# A nanobody against a CHRD domain-containing protein

The target is a CHRD domain-containing protein from Alphaproteobacteria.

Target sequence: MSLPKLTTMAAAIAMLAAPAFAEQMMFTADLTPGAEVPPTDSSGSGSADVTVDTDAMTVSWTTTVEGLTGDPVAAHMHGPAEEGENAPPVIDMSDNLMEGSADITEEQIGQLQDGLLYVNVHTAQYPDGEVRGQLKAAE

Starting nanobody, numbered sequentially along the chain: QVQLQESGGGLVQPGGSLRLSCAASGSTSGIQFLGWYRQPPGKQREWVATILSSGALEYADSVKGRFAISRDNAKNTVYLQMNDLKPEDTAVYYCNAIKGRSESWGQGTQVTVSS

Co-folded model of the target and the binder:
């Protein structure tokens, strides 16, 4: 039986992948003009998939948008607020709307779990936001 | 380390106006959000207004149409113009900056709306 080189290194490591005790939580949002406060007349739409890593204390996202009146000029997560309310921006997605990551606090993780954070995408025509959606736990 | 210094608070009659200023100093590059909160007597601190690095402006519903936030980038100063002041606007007003995970607060300036 030949020993592959990997097994001899293992040792170390091996063992294999270090166990990941990071807890990851996943959330999704449907971004719509009707969710804005007040609603916009846009024909745009989008979605966001968000993952929290509680060991790293980071949030990461992938976002798609379609049919906006122009290129996004900013995007953020806002909170705490329920649907129908406006809240301050707390996580900046602007430089990396389509895919990115940022630091997140324990308080913000709790807000996410309570459905109190939303994604908002701003354009030149809608500087207060063109499409918006609350982040909800993904099963 | 962002240092924030508020000014402009005071006593004003209902219907009156005040302009608050917040000068930011220190490591001010990379500030993502700059804005105002207030703490009314006996209540929790509540959000008032934010100006984003993009220049976008956002307001709490209770102050829309009466308050205006603005920024002078050359002076690293944000302003809150408060018009049509009401007794419920009485609070300590705090300037706030968010940079990454770091959140900085000023010491606050008292605004009292009373006849």
């Amino acid at each position: 039986m030949s020993l592959p080189k990997l097994t001899t290194m293992a040792a170390a490591i091996a063992m294999l992948a270090a166990p990941a005790f990071a807890e990851q939580m996943m959330f999704t949002a449907d971004l719509t003009p009707g969710a804005e406060v007040p609603p916009t007349d846009s024909s745009g739409s989008g979605s966001a998939d968000v993952t929290v890593d509680t060991d790293a204390m980071t949030v990461s996202w992938t976002t798609t948008v379609e049919g906006l009146t122009g290129d996004p000029v900013a995007a953020h997560m806002h909170g705490p607020a329920e649907e129908g309310e406006n809240a301050p921006p707390v996580i900046d997605m602007s430089d990396n709307l389509m895919e990115g990551s940022a630091d997140i606090t324990e308080e913000q993780i709790g807000q996410l779990q309570d459905g109190l954070l939303y994604v908002n995408v701003h354009t030149a025509q809608y500087p207060d936001g063109e499409v918006r959606g609350q982040l909800k736990a993904a099963e | 380390q962002v240092q924030l210094q508020e000014s402009g608070g005071g006593l004003v009659q209902p219907g009156g106006s005040l302009r608050l200023s917040c000068a930011a100093s220190g490591s001010t590059s990379g500030i993502q959000f700059l804005g105002w909160y207030r703490q009314p007597p006996g209540k929790q601190r509540e959000w008032v207004a934010t100006i984003l690095s993009s220049g976008a402006l956002e307001y709490a519903d209770s102050v829309k149409g009466r308050f205006a936030i603005s920024r002078d980038n050359a002076k690293n100063t944000v302003y809150l113009q408060m018009n049509d002041l009401k007794p419920e606007d009485t609070a300590v007003y705090y300037c706030n900056a968010i940079k990454g995970r770091s959140e900085s607060w000023g010491q606050g300036t008292q605004v009292t709306v009373s006849s």

All structures and binding outcomes described here are computed predictions, not measurements.

## CDR1 and the target's Pro89 to Asp92 segment

The starting nanobody serves as the first reference. The opening step puts serine in place of Gly30 and lysine in place of Gln32 in CDR1, lysine in place of Ser53 in CDR2, and tryptophan in place of Lys99 in CDR3. The set is predicted to diminish binding. Of the original residues, only Ser53 reaches the target, grazing its Asp92. The variant has no reliable bound model, and the old contacts do not explain the decline. The swaps are dropped.

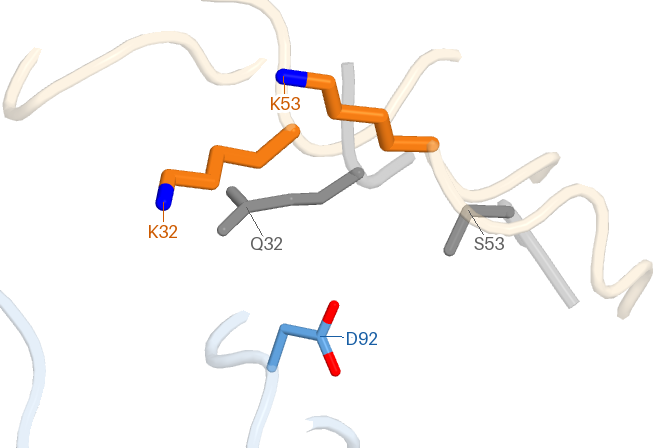
Lysine in place of binder Gln32 and Ser53, with target Asp92 (old side chains gray, new ones orange, target residues blue). Here and below, any dashes link polar atoms that lie close in one sampled model; some don't hold up in repeat predictions, and the text doesn't count them.

The next step puts tyrosine in place of Phe33 in CDR1 and methionine in place of Ser54 in CDR2, and is predicted to be severely damaging. In the reference, Ser54 has no lasting contact, while Phe33 lies against target Pro89, Val90, Ile91 and Asp92. A tyrosine hydroxyl may be hard to accommodate on this largely nonpolar stretch. However, the variant cannot be placed with confidence, and the methionine may share the blame.

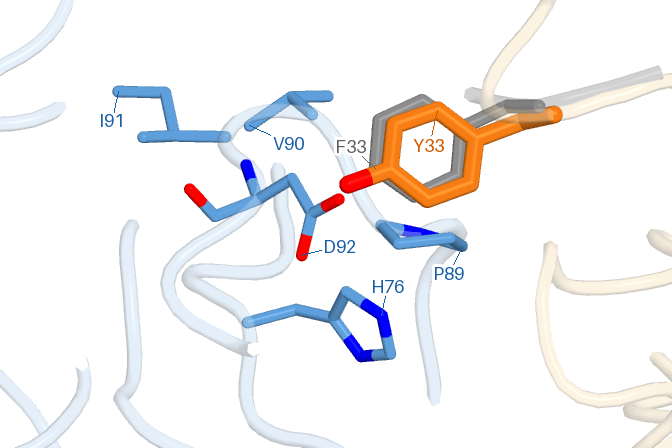
Tyrosine in place of binder Phe33, with target His76 and Pro89 to Asp92.

## Around target Pro89 and Asp103

Alanine in place of Leu57 and glycine in place of Glu58, both in CDR2, are computed to be unfavorable. Leu57 makes no stable contact in the reference, whereas Glu58 rests on target Pro89. Glycine removes that side chain and loosens the backbone, either of which could explain why no dependable complex emerges.

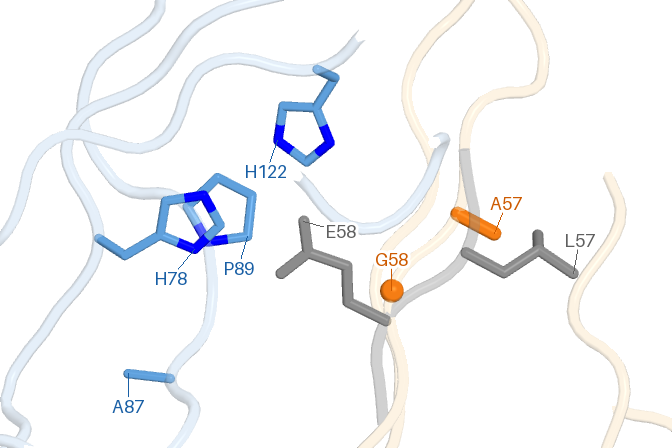
Glycine in place of binder Glu58 and alanine in place of Leu57, with target His78, Ala87, Pro89 and His122.

Glycine in place of Glu58 returns, now with proline in place of Arg101 in CDR3. This pair is predicted to diminish binding sharply. Arg101 forms a salt bridge with target Asp103, lies against target Met57 and hydrogen-bonds to the backbone of target Ala56. Proline offers neither the charge nor the hydrogen-bond donors, and the variant's position is uncertain. The steeper fall than in the preceding step suggests that the arginine matters, although the two variants also differ at binder position 57.

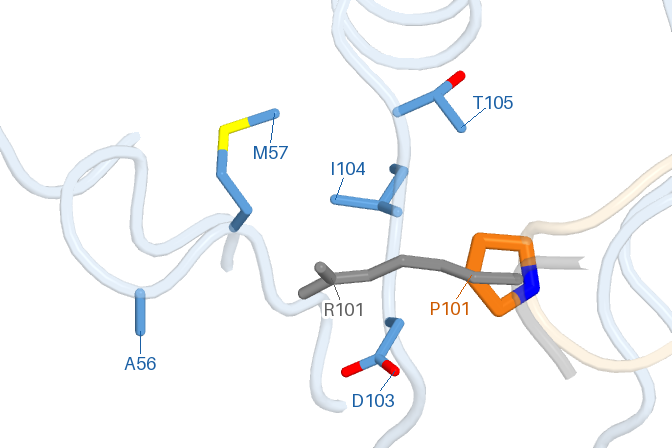
Proline in place of binder Arg101, with target Ala56, Met57 and Asp103 to Thr105.

Leucine in place of both Phe33 and CDR2's Thr50 is computed to be highly unfavorable. Both original residues touch target Pro89, and no convincing arrangement is found without them. Leucine keeps position 33 nonpolar but lacks a flat ring, and it adds bulk at position 50. Shape may therefore count for more here than hydrophobicity alone.

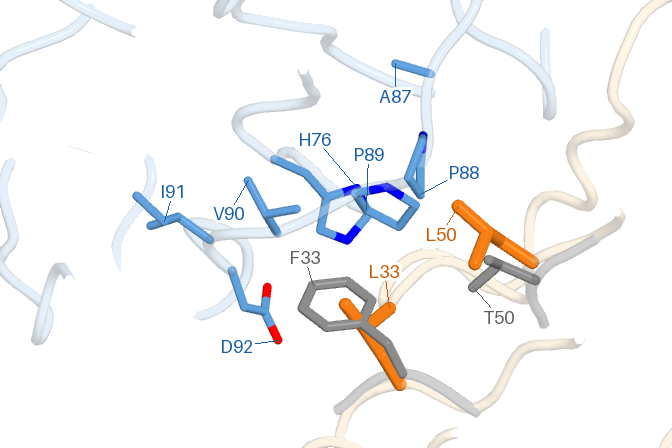
Leucine in place of binder Phe33 and Thr50, overlaid on the reference pose, with target His76 and Ala87 to Asp92.

Within CDR2, isoleucine in place of Leu52 and leucine in place of Ser54 are predicted to be tolerated, with essentially no change in binding. Ile52 meets target His76 and Pro89 just as leucine does, as might be expected of an isomer. Leu54 only brushes target Ser94. The starting nanobody remains the reference.

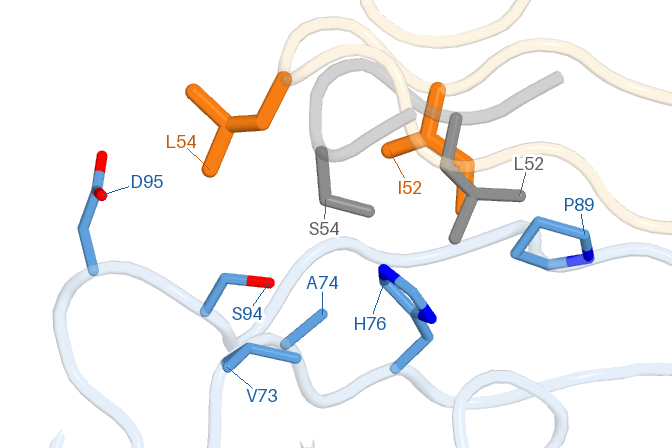
Isoleucine in place of binder Leu52 and leucine in place of Ser54, with target His76, Pro89 and Ser94.

## CDR2, CDR3 and the target's strands

Isoleucine in place of Thr28 in CDR1, together with glutamine in place of Ile98 in CDR3, is predicted to boost binding greatly. Position 28 has no settled contact before or after. Ile98 has none either, but Gln98 hydrogen-bonds to the backbone of target Val90. An amide can pair with exposed backbone groups on a strand, which a hydrocarbon side chain cannot do. That bond is a plausible source of the gain, though neither swap is tested alone. Both are carried into the new reference.

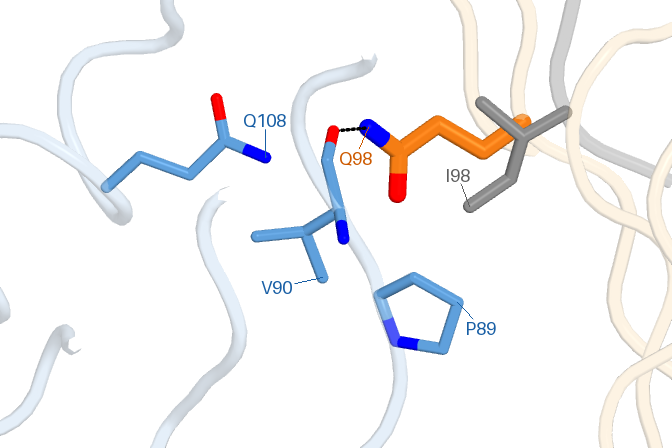
Glutamine in place of binder Ile98, with target Pro89, Val90 and Gln108.

The following step puts lysine in place of Leu52 and arginine in place of Glu58, and is predicted to be very damaging. In the reference, Leu52 covers target His76 and Pro89, and Glu58 leans on the same proline. Long, positively charged side chains may be costly to bury against these rings. The variant yields no trustworthy complex in which to check this, and it is set aside.

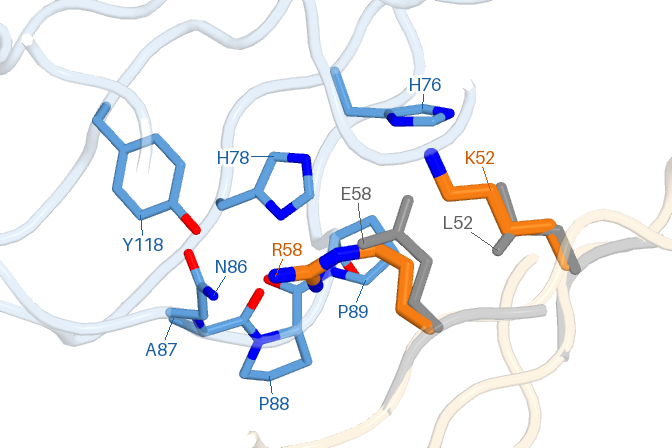
Arginine in place of binder Glu58 and lysine in place of Leu52, overlaid on the reference pose, with target His76, His78, Pro89 and Tyr118.

Another step combines proline in place of Thr50, valine in place of Leu52 and lysine in place of Glu58 with asparagine in place of Gly100 in CDR3. It is computed to be strongly unfavorable. The CDR2 residues being replaced all bear on target Pro89, while Gly100 just reaches target Asp103. Proline could distort the backbone, valine shortens the reach, and lysine reverses a charge. With the binding mode unresolved, these possibilities cannot be separated.

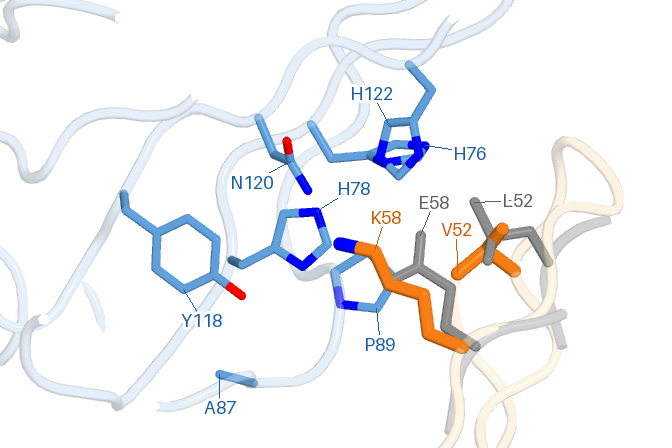
Lysine in place of binder Glu58 and valine in place of Leu52, overlaid on the reference pose, with target His76, His78, Pro89 and His122.

## The target's histidines and the Asp103 region

Next come tryptophan in place of the binder's Ala56 and phenylalanine in place of Glu58 in CDR2, with serine in place of both Gln98 and Gly100. The combination is predicted to be advantageous. Where alanine makes no regular contact, Trp56 spreads over target Val73, Ala74 and His122. Phe58 retains target Pro89 and adds His76, His78 and His122. Broad aromatic faces are a natural match for such a patch of rings and small nonpolar side chains.

In CDR3, Ser100 sits against target Asp103 and hydrogen-bonds to it. There are losses too: Ser98 lacks the bond to target Val90, Phe33 leaves target Asp92, and Leu52 leaves target His76. All four swaps enter the reference, although the net gain does not show that each one helps.

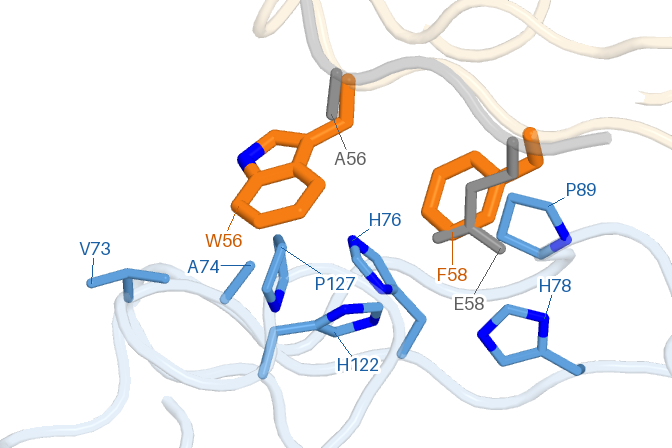
Phenylalanine in place of binder Glu58 and tryptophan in place of binder Ala56, with target Val73, Ala74, His76, His78, Pro89 and His122.

Leucine in place of Phe33, asparagine in place of Thr50, tyrosine in place of Phe58 and lysine in place of Arg101 are together predicted to diminish binding severely. The first three positions all meet target Pro89. In this reference, Arg101 keeps its salt bridge to target Asp103, bonds to the backbone of target Met57 and extends along target Ile104 and Thr105. Lysine preserves the charge but not arginine's flat array of donors. Each swap looks chemically modest, yet together they leave no well-defined complex, and none can be singled out.

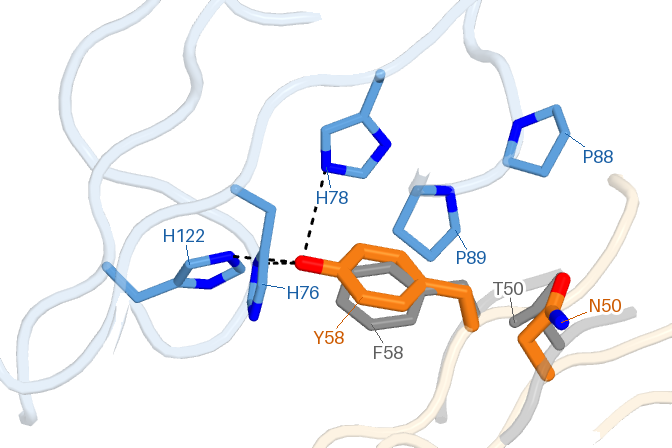
Tyrosine in place of binder Phe58 and asparagine in place of Thr50, with target His76, His78, Pro88, Pro89 and His122.

A step with threonine in place of Gln32, tyrosine in place of Leu52, phenylalanine in place of Trp56 and methionine in place of Arg101 is computed to be unfavorable. It does create contacts. Thr32 settles against target Asp92, and Phe33 reaches target His76. Tyr52 trades target Pro89 for His76 and Asp92, with hydrogen bonds to Asp92 and Ser94, while Phe56 keeps the tryptophan's partners.

Met101, however, only rests on target Asp103, without the salt bridge, the backbone bond or the arginine's wider reach. Ser100 also loses its packing against that aspartate. The losses in CDR3 seem to outweigh the gains elsewhere, and the reference stands.

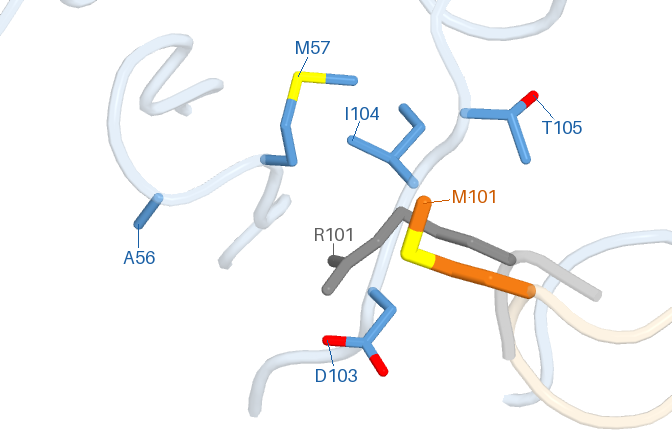
Methionine in place of binder Arg101, with target Ala56, Met57 and Asp103 to Thr105.

Isoleucine in place of Phe33 with lysine in place of Leu52 is predicted to be highly damaging. In the reference, Phe33 spans target Pro89, Val90 and Ile91, and Leu52 adjoins Pro89. The variant has no credible placement on the target. Losing the ring and bringing a charge toward the proline are both possible causes, consistent with the earlier steps at these positions.

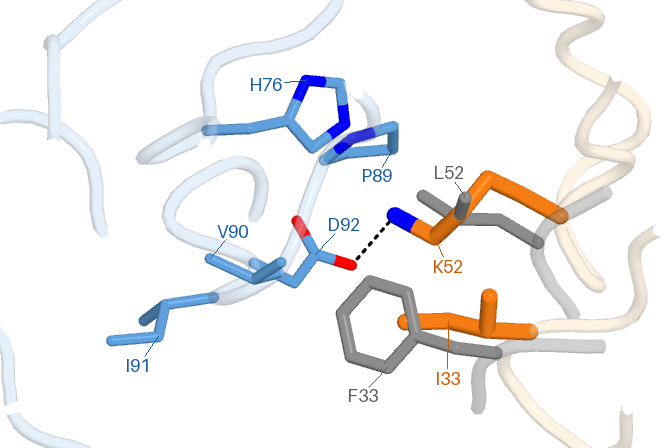
Lysine in place of binder Leu52 and isoleucine in place of Phe33, with target His76 and Pro89 to Asp92.

Glutamate in place of Phe58 and glutamine in place of Ser98, both returns to earlier residues, are computed to be favorable. Glu58 gives up the ring's packing on the target histidines, but keeps Pro89 and forms a hydrogen bond to His122. Trp56 now reaches target His76 and Leu52 meets target Asp92, while Ser100 loses its packing on target Asp103 but keeps its hydrogen bond. Gln98 only skims target Thr105 and Gln108, without recovering its bond to Val90.

Histidine is polar as well as aromatic, so with Trp56 covering the patch, a carboxylate may be a better neighbor than a second ring. The contribution of Gln98 cannot be separated, and both swaps pass into the reference.

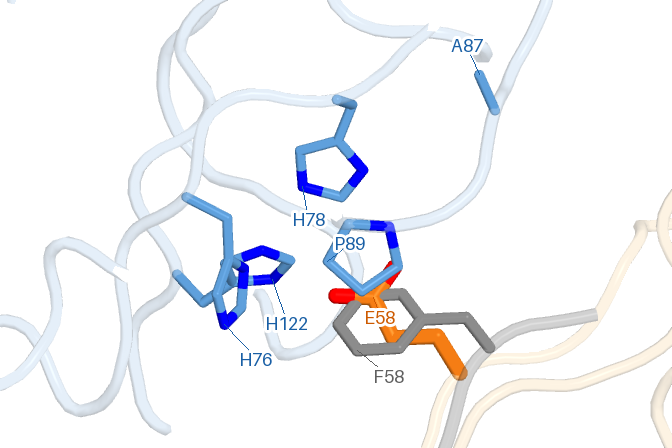
Glutamate in place of binder Phe58, with target His76, His78, Pro89 and His122.

Valine in place of Thr50 and serine in place of Trp56 are predicted to diminish binding greatly. Val50 sits on target Pro89 as threonine does. Ser56, in contrast, abandons target Val73, Ala74 and His122 and makes only glancing contact with His76 and Ser94. Ser54 gains a hydrogen bond to target Asp92, but Arg101 loses its bond to the target's Met57 backbone and its contact with Thr105. Removal of the aromatic surface is the likeliest cause, though the missing threonine hydroxyl may also matter.

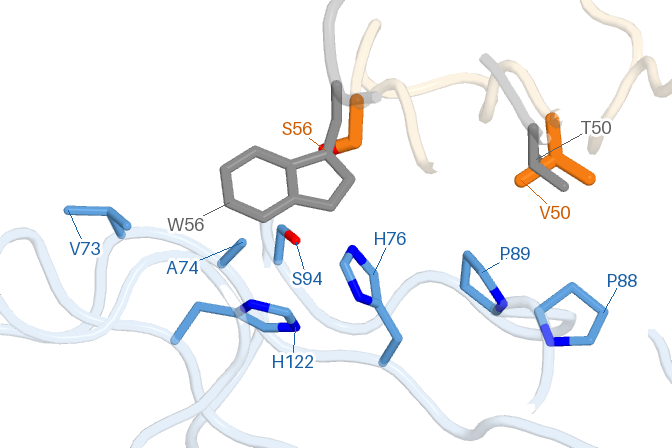
Serine in place of binder Trp56 and valine in place of Thr50, with target Val73, Ala74, His76, Pro89, Ser94 and His122.

Against the same reference, asparagine in place of Thr50 and valine in place of Ser100 are computed to be very unfavorable. Asn50 leaves target Pro89 and scarcely reaches Pro88. Val100 touches target Asp103 but has no hydroxyl to bond with it. Elsewhere, Glu58 loses its hydrogen bond to target His122, and Arg101 its packing on target Met57 and Thr105. Small misfits may thus unsettle other residues, though either swap could be responsible. Neither is kept.

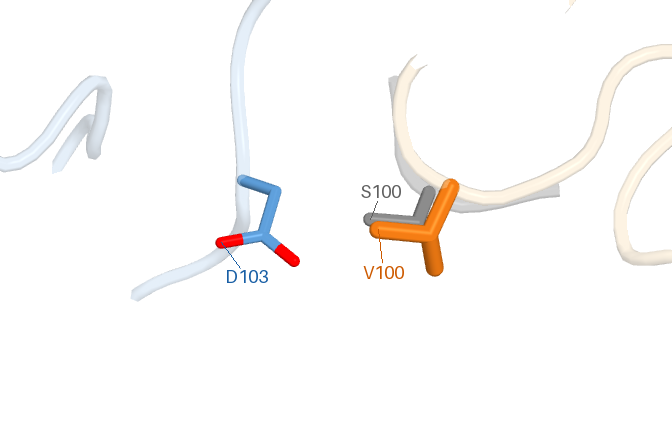
Valine in place of binder Ser100, with target Asp103.

## The whole interface

The best design carries isoleucine in place of Thr28, tryptophan in place of Ala56, glutamine in place of Ile98 and serine in place of Gly100. Together these are predicted to boost binding far above that of the start, and the interface is modelled with confidence.

Final sequence: QVQLQESGGGLVQPGGSLRLSCAASGSISGIQFLGWYRQPPGKQREWVATILSSGWLEYADSVKGRFAISRDNAKNTVYLQMNDLKPEDTAVYYCNAQKSRSESWGQGTQVTVSS

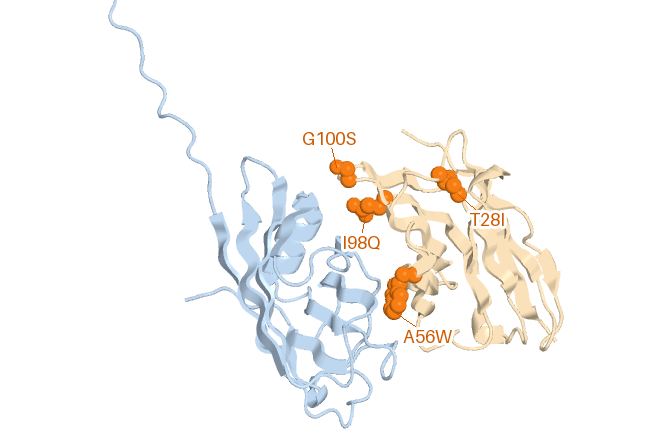
The final complex, with the target pale blue, the binder pale orange and the side chains that differ from the start as orange spheres.

The predictions favor a binder that fits closely around target Pro89. Binder Phe33 covers the stretch from that proline to Asp92, binder Thr50, Leu52 and Glu58 gather on the proline itself, and framework Trp47 lies on target Ala87 and Pro88. Every step that replaces Phe33 or Thr50 fares much worse, always alongside other swaps. Position 52 appears to suit leucine or isoleucine.

At target Val73, Ala74, His76 and His122, the predictions favor a large aromatic side chain at binder position 56, with glutamate at 58 as a hydrogen-bond partner for His122. At target Asp103, they favor a small hydroxyl-bearing residue at binder position 100 and arginine at 101. Glutamine at binder position 98 enters in two favorable steps, but its contacts are too inconsistent to explain why. In the framework, binder Asp61 hydrogen-bonds to target Asn86, and binder Lys64 forms a salt bridge with target Asp128. Binder Glu103 lies near target Glu107, a possible repulsion that no step tests.

Since no swap is made alone, the warnings are inferences too. The predictions disfavor replacing binder Phe33, Thr50 or Arg101, putting positive charge at position 52 or 58, placing glycine at 58, shrinking 56 to a small polar residue, and facing target Asp103 with nonpolar side chains.